Side-chain changes in a minibinder against the endonuclease VapC

A serine near the end of a target helix, touched by both helices of the binder, marks this site on the tRNA(fMet)-specific endonuclease VapC from Pirellulales. The binder has 63 residues. All structures and all shifts in binding described here are computed, and none has been checked by measurement.

Target sequence: MRVLLDTSVVVRLAQPTTPSCKAVLNTLDELGQQGYEFCIVPQVIYEYWVVVTRPLANNGLAFSADDTTLEIAKLASLFTVLRDERTVFEHWQQLVTSYKVIGKNAHDARIVAAMHRHGINDLLTLNPKDFRRYAKINLLGVLPTTGN

Starting binder sequence: MVRFDDDSDPALLRARRRLLRAYIAYYRALFDPPGPEAEETERRFERELRRFNALYDEVEARR

In the starting design, the binder's N-terminal loop runs along target Val81 to Arg83. Its first helix crosses a surface that includes target Ser77, Leu78, Phe38, Leu25 and Pro16, and its second helix meets Ser77 through binder Phe52. Each trial alters the best design so far, called the incumbent, and is compared with it.

Trial 1 makes L20D in the first helix, where the leucine rests against target Phe38. Predicted affinity decreases sharply. The variant cannot be placed reliably on the target, so its contacts are unknown, but a carboxylate is probably costly to bury where a nonpolar side chain met an aromatic ring.

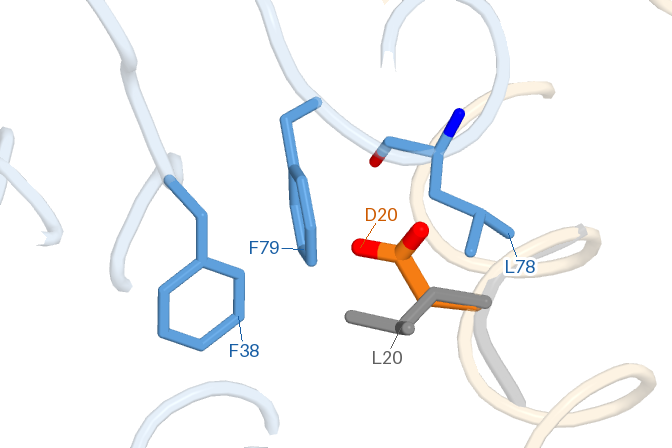
L20D overlaid on the earlier pose near target Phe38, Leu78 and Phe79, with the old side chain gray, the new one orange and target residues blue. Throughout, dashed lines are the polar contacts of just the one model drawn; the text follows the consensus of the predictions, so the two can differ.

Trial 2 tests R16I, also in the first helix. The arginine hydrogen-bonds to the backbone of target Ala76, Ser77 and Phe79 and to Thr80, while lying against Leu78 and Phe79. The predicted effect is negative. Isoleucine only grazes Ser77 and Leu78, and the binder's loop loses some packing. A likely reason is that isoleucine cannot donate hydrogen bonds to the carbonyls exposed where the target helix ends.

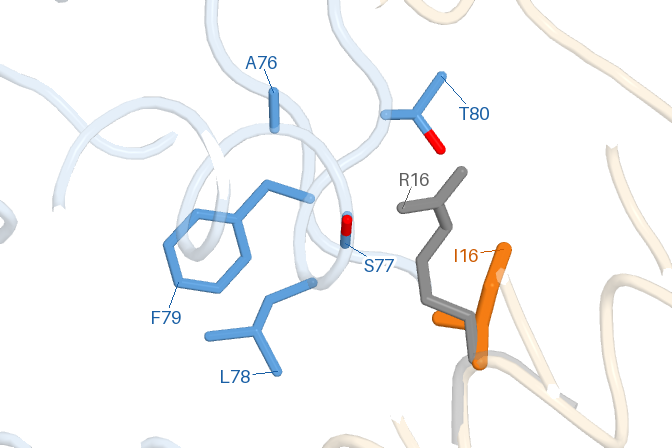
R16I beside target Ala76 through Thr80.

In trial 3, D7G removes a loop aspartate that has no lasting contact with the target. Predicted affinity increases, and this variant becomes the incumbent. The glycine brushes target Glu37 and Thr80, while binder Asp6 loses both its salt bridge to target Arg83 and its proximity to the like-charged Glu85. Greater backbone freedom or less negative charge may help the loop settle.

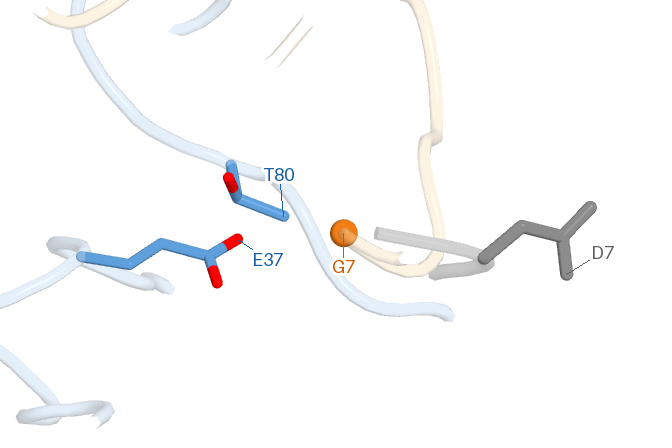
D7G near target Glu37 and Thr80, with the old binder overlaid on the new pose.

Trial 4 introduces R16N. In the incumbent, the arginine bonds to the backbone of target Ala76 and Ser77 and to Thr80, and lies along Leu78 to Thr80. The predicted effect is strongly negative. Asparagine still bonds to the target backbone, at Ser77 and Leu78, but loses the packing and the Thr80 bond, suggesting that reach matters as well as polarity.

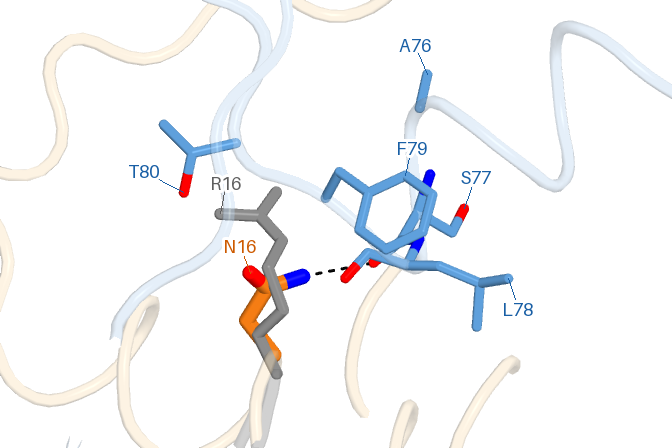
R16N with target Ala76, Ser77, Leu78, Phe79 and Thr80.

Trial 5 makes N53D in the second helix, where the asparagine lightly touches target Ser77. Predicted affinity is essentially unchanged, and the change is not kept. Aspartate makes the same marginal contact, which may be why its charge matters little.

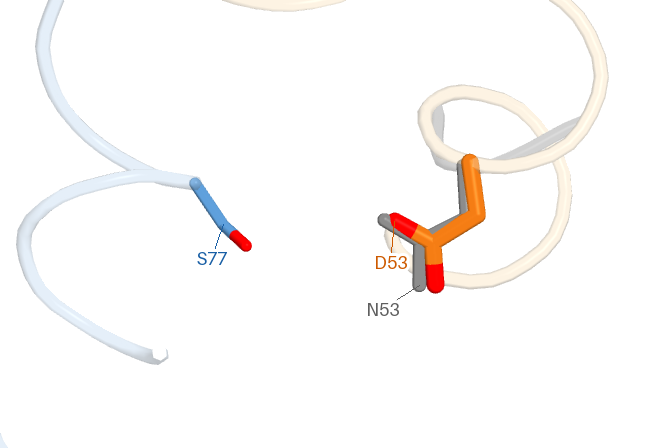
N53D next to target Ser77.

Trial 6 combines R16L, R17Y and N53Q. Binder Arg16 holds target Ala76 to Thr80, Arg17 bonds to the backbone of target Gly35, and Asn53 grazes target Ser77. Predicted affinity decreases greatly. The binder shifts, with the leucine skimming Ser77 and Leu78, the tyrosine lying on target Gly32 and Gln33, and the glutamine making no stable contact. The lost arginine hydrogen bonds are a plausible cause, though the changes are not separated.

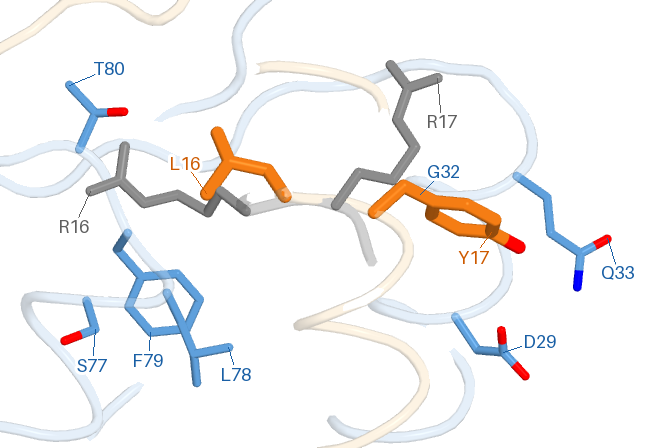
R16L and R17Y among target Gly32, Gln33 and Ser77 through Thr80.

Trial 7 brings together F4Y, R16H and L19I. Binder Phe4 sits against target Pro42 and Val81 to Arg83, Arg16 bonds to the end of the target helix, and Leu19 touches target Ser77. The predicted effect is negative. Tyrosine keeps the same partners and isoleucine adds target Leu78. Histidine retains packing and the Ser77 backbone bond but lacks the bonds to target Ala76 and Thr80, which may contribute to the loss.

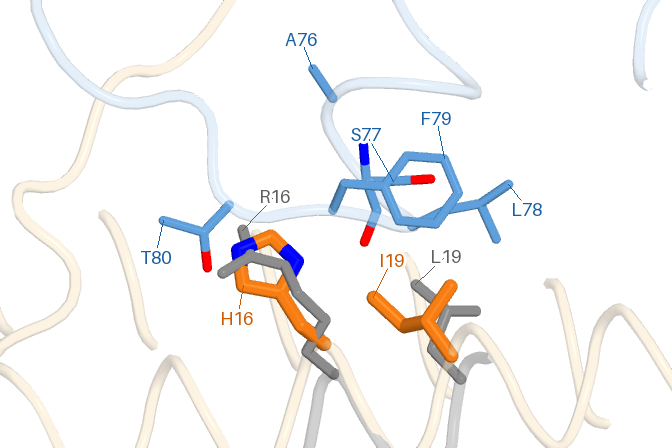
R16H and L19I facing target Ala76 through Thr80.

In trial 8 the changes are D5Y, R16N and L20K. Binder Asp5 touches target Thr80 and pairs its backbone with Val81, Arg16 engages target Ala76 to Thr80, and Leu20 covers target Phe38. A large decrease in predicted affinity follows. The backbone pairing disappears, asparagine bonds only to the backbone of target Ser77, and lysine brings a charge against nonpolar Phe38 and Leu78. R16N is already very damaging alone, so the cost of the others is unclear.

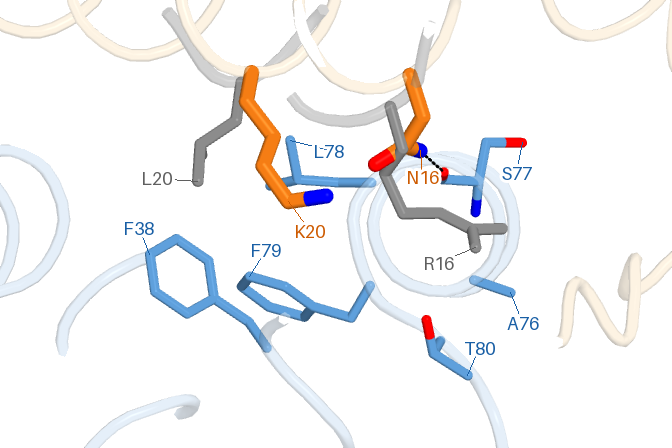
R16N and L20K with target Phe38 and Ala76 through Thr80.

Trial 9 tries F31Y, at a first-helix ring that rests on target Pro16 and Thr17. The predicted effect is neutral, and the incumbent stays. Tyrosine touches the same residues, and its hydroxyl apparently finds no partner.

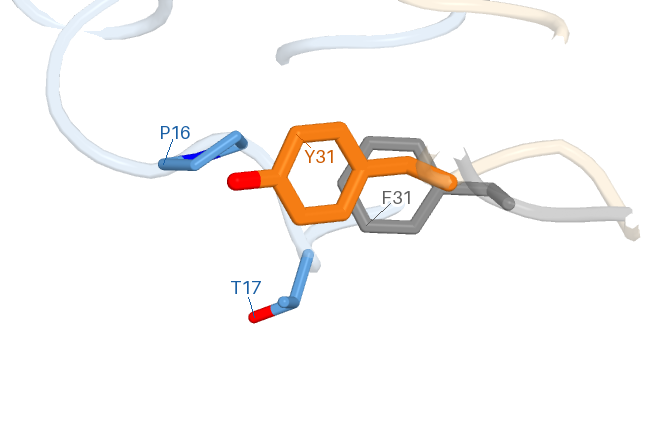
F31Y beside target Pro16 and Thr17.

Trial 10, Y27F, removes the hydroxyl from a tyrosine that bonds to the backbone of target Pro16 and contacts Pro16, Cys21, Lys22 and Leu25. Predicted affinity holds about level, so the tyrosine remains. Phenylalanine still meets Pro16 and Leu25, which suggests that the hydrogen bond contributes little.

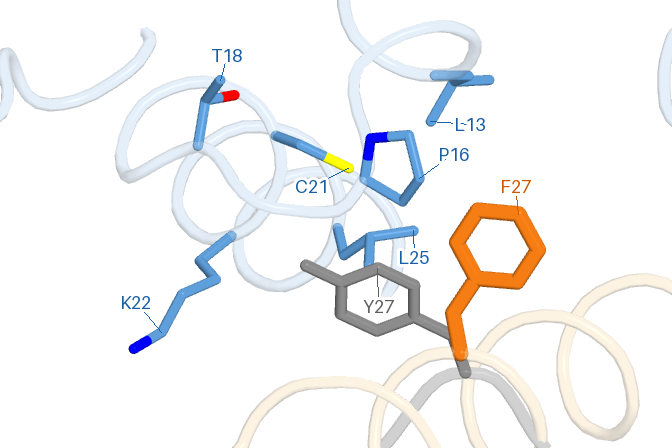
Y27F among target Pro16, Cys21, Lys22 and Leu25.

Trial 11 combines R3L, F4Y and L13A. Binder Arg3 brushes target Ala76 and Val81, Phe4 lies on target Pro42 and Val81 to Arg83, and Leu13 leans on target Glu37. Predicted affinity decreases. The new leucine remains peripheral and tyrosine preserves the ring's contacts, but alanine scarcely reaches Glu37. Lost packing there or a poorly accommodated tyrosine hydroxyl could be responsible, but no change is tested alone.

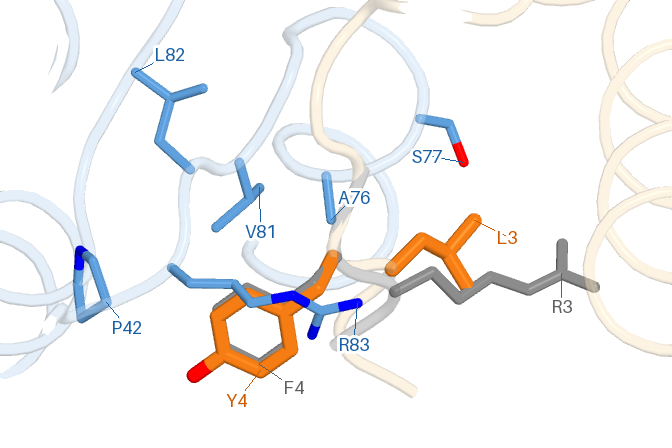
F4Y and R3L near target Pro42, Ala76, Ser77 and Val81 through Arg83.

Trial 12 makes Y27W, enlarging the ring that meets target Pro16, Cys21, Lys22 and Leu25. There is no appreciable predicted effect, and the change is dropped. Tryptophan bonds to the Pro16 backbone and lies against the other residues, so the site seems to accept a larger ring without rewarding it.

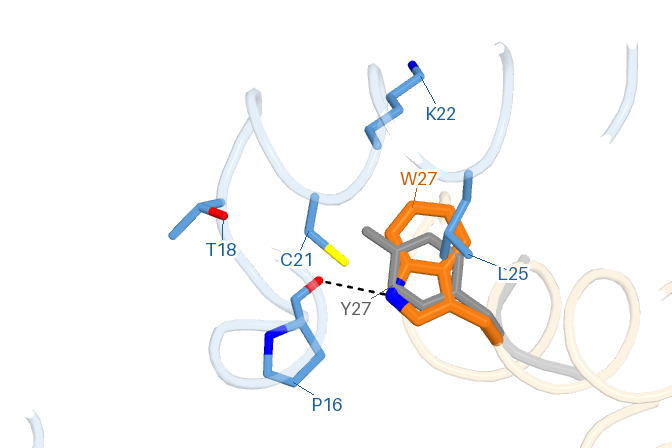
Y27W with target Pro16, Thr18, Cys21, Lys22 and Leu25.

Trial 13 introduces D5S, D6E and L49R. Binder Asp5 contacts target Thr80 and pairs with Val81, Asp6 skims target Arg2, Thr80 and Leu82, and Leu49 in the second helix grazes target Ser77. Together they have a negative predicted effect. Serine keeps the pairing but not the Thr80 contact, and arginine reaches target Lys74. Glutamate meets target Leu82 and bonds to His118, but approaches Glu85. Charge repulsion and reduced packing on Thr80 may outweigh the added contacts.

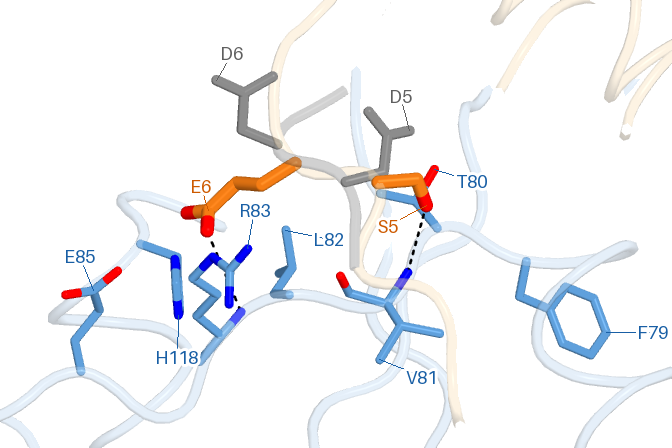
D6E and D5S beside target Thr80 through Arg83, Glu85 and His118.

Trial 14 applies F4E, R16I and Y23W. Binder Phe4 and Arg16 cover target Pro42 and the Ala76 to Arg83 stretch, while Tyr23 contacts target Leu25 and Leu78 and bonds to Lys74. Predicted affinity decreases steeply. In a shifted pose, glutamate forms a salt bridge with Arg83 and tryptophan lies among target Leu13, Leu25, Leu28 and Leu78. However, isoleucine hardly reaches the target and the loop's pairing with target Val81 is gone, losses that the new contacts apparently cannot offset.

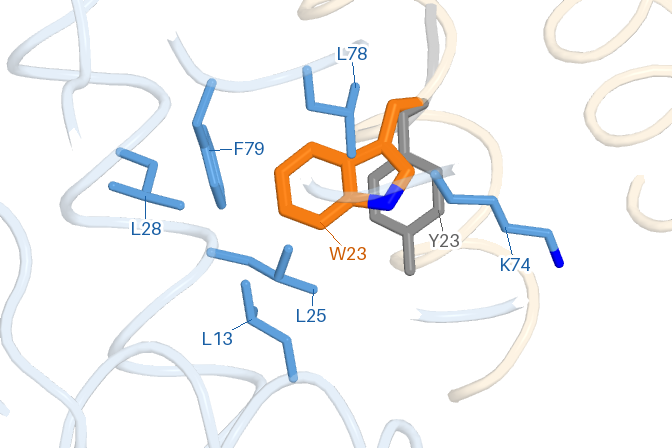
Y23W among target Leu13, Leu25, Leu28, Lys74, Leu78 and Phe79.

Trial 15 makes R16E, L19F and F52H, at binder positions that all contact target Ser77, the arginine through a hydrogen bond to its backbone. The predicted effect is strongly negative. No dependable model of the complex results. Glutamate would be expected to repel the carbonyls that arginine engages, though the other changes may also contribute.

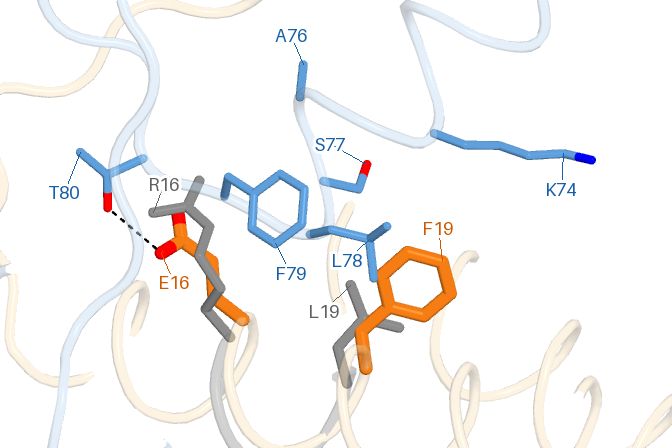
R16E and L19F with target Lys74 and Ala76 through Thr80.

Trial 16 combines R3K, T41L and N53D. Binder Arg3 lightly touches target Ala76 and Val81, Thr41 in the second helix has no stable target contact, and Asn53 grazes target Ser77. Predicted affinity increases, and all three changes join D7G in the incumbent. Aspartate now hydrogen-bonds to Ser77, while lysine stays peripheral and leucine stays off the target. Binder Phe31 takes over target Cys21 and Lys22 from binder Tyr27. Because N53D alone is neutral, the gain seems to need at least one of the other changes, and the contacts do not show which.

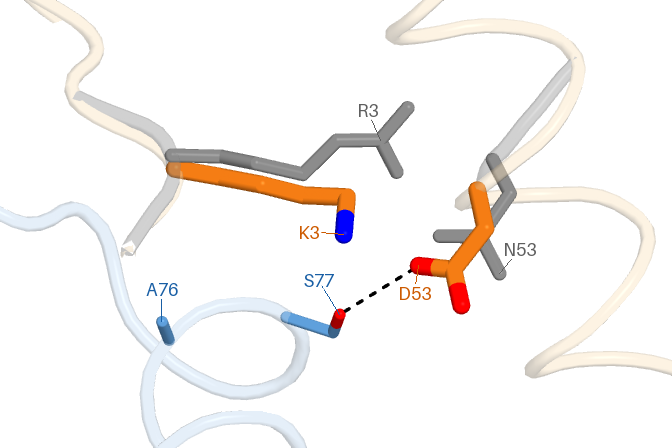
R3K and N53D near target Ala76 and Ser77.

Trial 17 tests Y27M. The tyrosine now rests on target Pro16 and Leu25 and bonds to Lys74. The predicted effect is positive, and the change is carried forward. Methionine keeps Pro16 and Leu25 without the hydrogen bond, and binder Tyr23 trades target Leu25 for target Leu13. Since the aromatic replacements are neutral in the earlier incumbent, a flexible nonpolar chain may fit this surface better than a rigid ring.

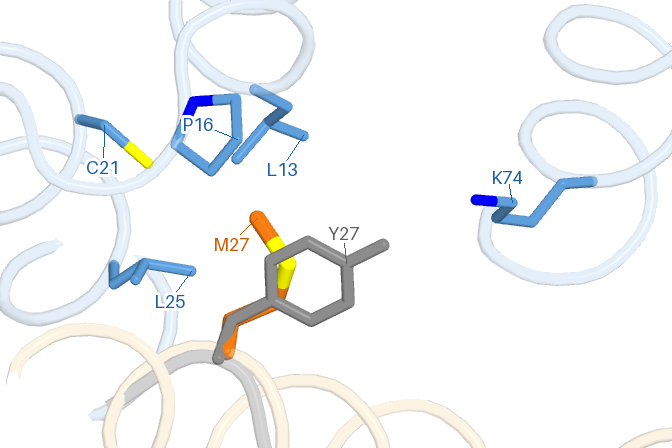
Y27M among target Leu13, Pro16, Cys21, Leu25 and Lys74.

Trial 18 makes D6Q, at a loop aspartate in glancing contact with target Arg2, Thr80 and Leu82. Predicted affinity stays about the same, and the incumbent is retained. Glutamine has no persistent target partner, consistent with a position that adds little in this design.

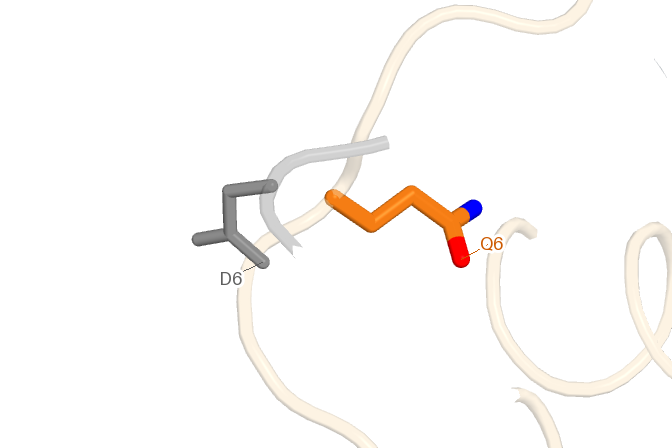
D6Q with the old binder overlaid on the new pose and no target residue near enough to draw.

The best design overall is that of trial 17, which carries R3K, D7G, Y27M, T41L and N53D. Its predicted affinity is far higher than that of the start, and its interface is modelled with confidence.

Final binder sequence: MVKFDDGSDPALLRARRRLLRAYIAYMRALFDPPGPEAEELERRFERELRRFDALYDEVEARR

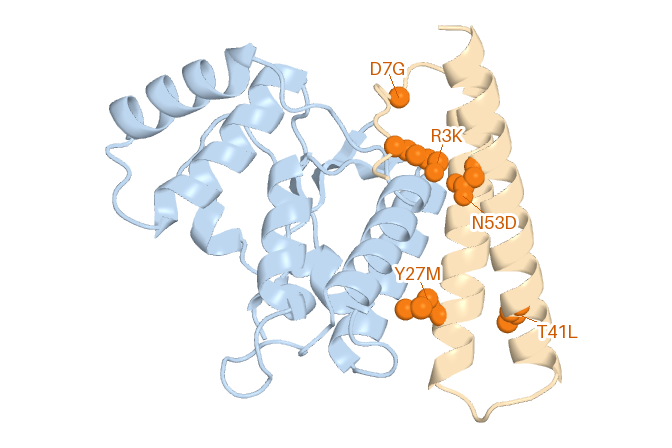
The whole final complex, with the target pale blue, the binder pale orange and side chains that differ from the start as orange spheres.

The predictions favor, most clearly, arginine at binder position 16, long enough to lie along target Leu78 to Thr80 while donating hydrogen bonds around Ser77. Every variant that replaces it fares worse. They also favor nonpolar leucine at position 20 against target Phe38. The best design keeps a loop with Phe4 on target Pro42 and Val81 to Arg83 and the backbone of residue 5 paired with Val81, although these positions are changed only in combinations.

Around that core, the predictions favor glycine at binder position 7, methionine at 27 against target Pro16 and Leu25, and binder Lys3, Leu41 and Asp53 as a set. Position 31 accepts phenylalanine or tyrosine. They argue against shorter or acidic side chains at 16, charge at 20 and, less certainly, an acidic side chain reaching toward target Glu85.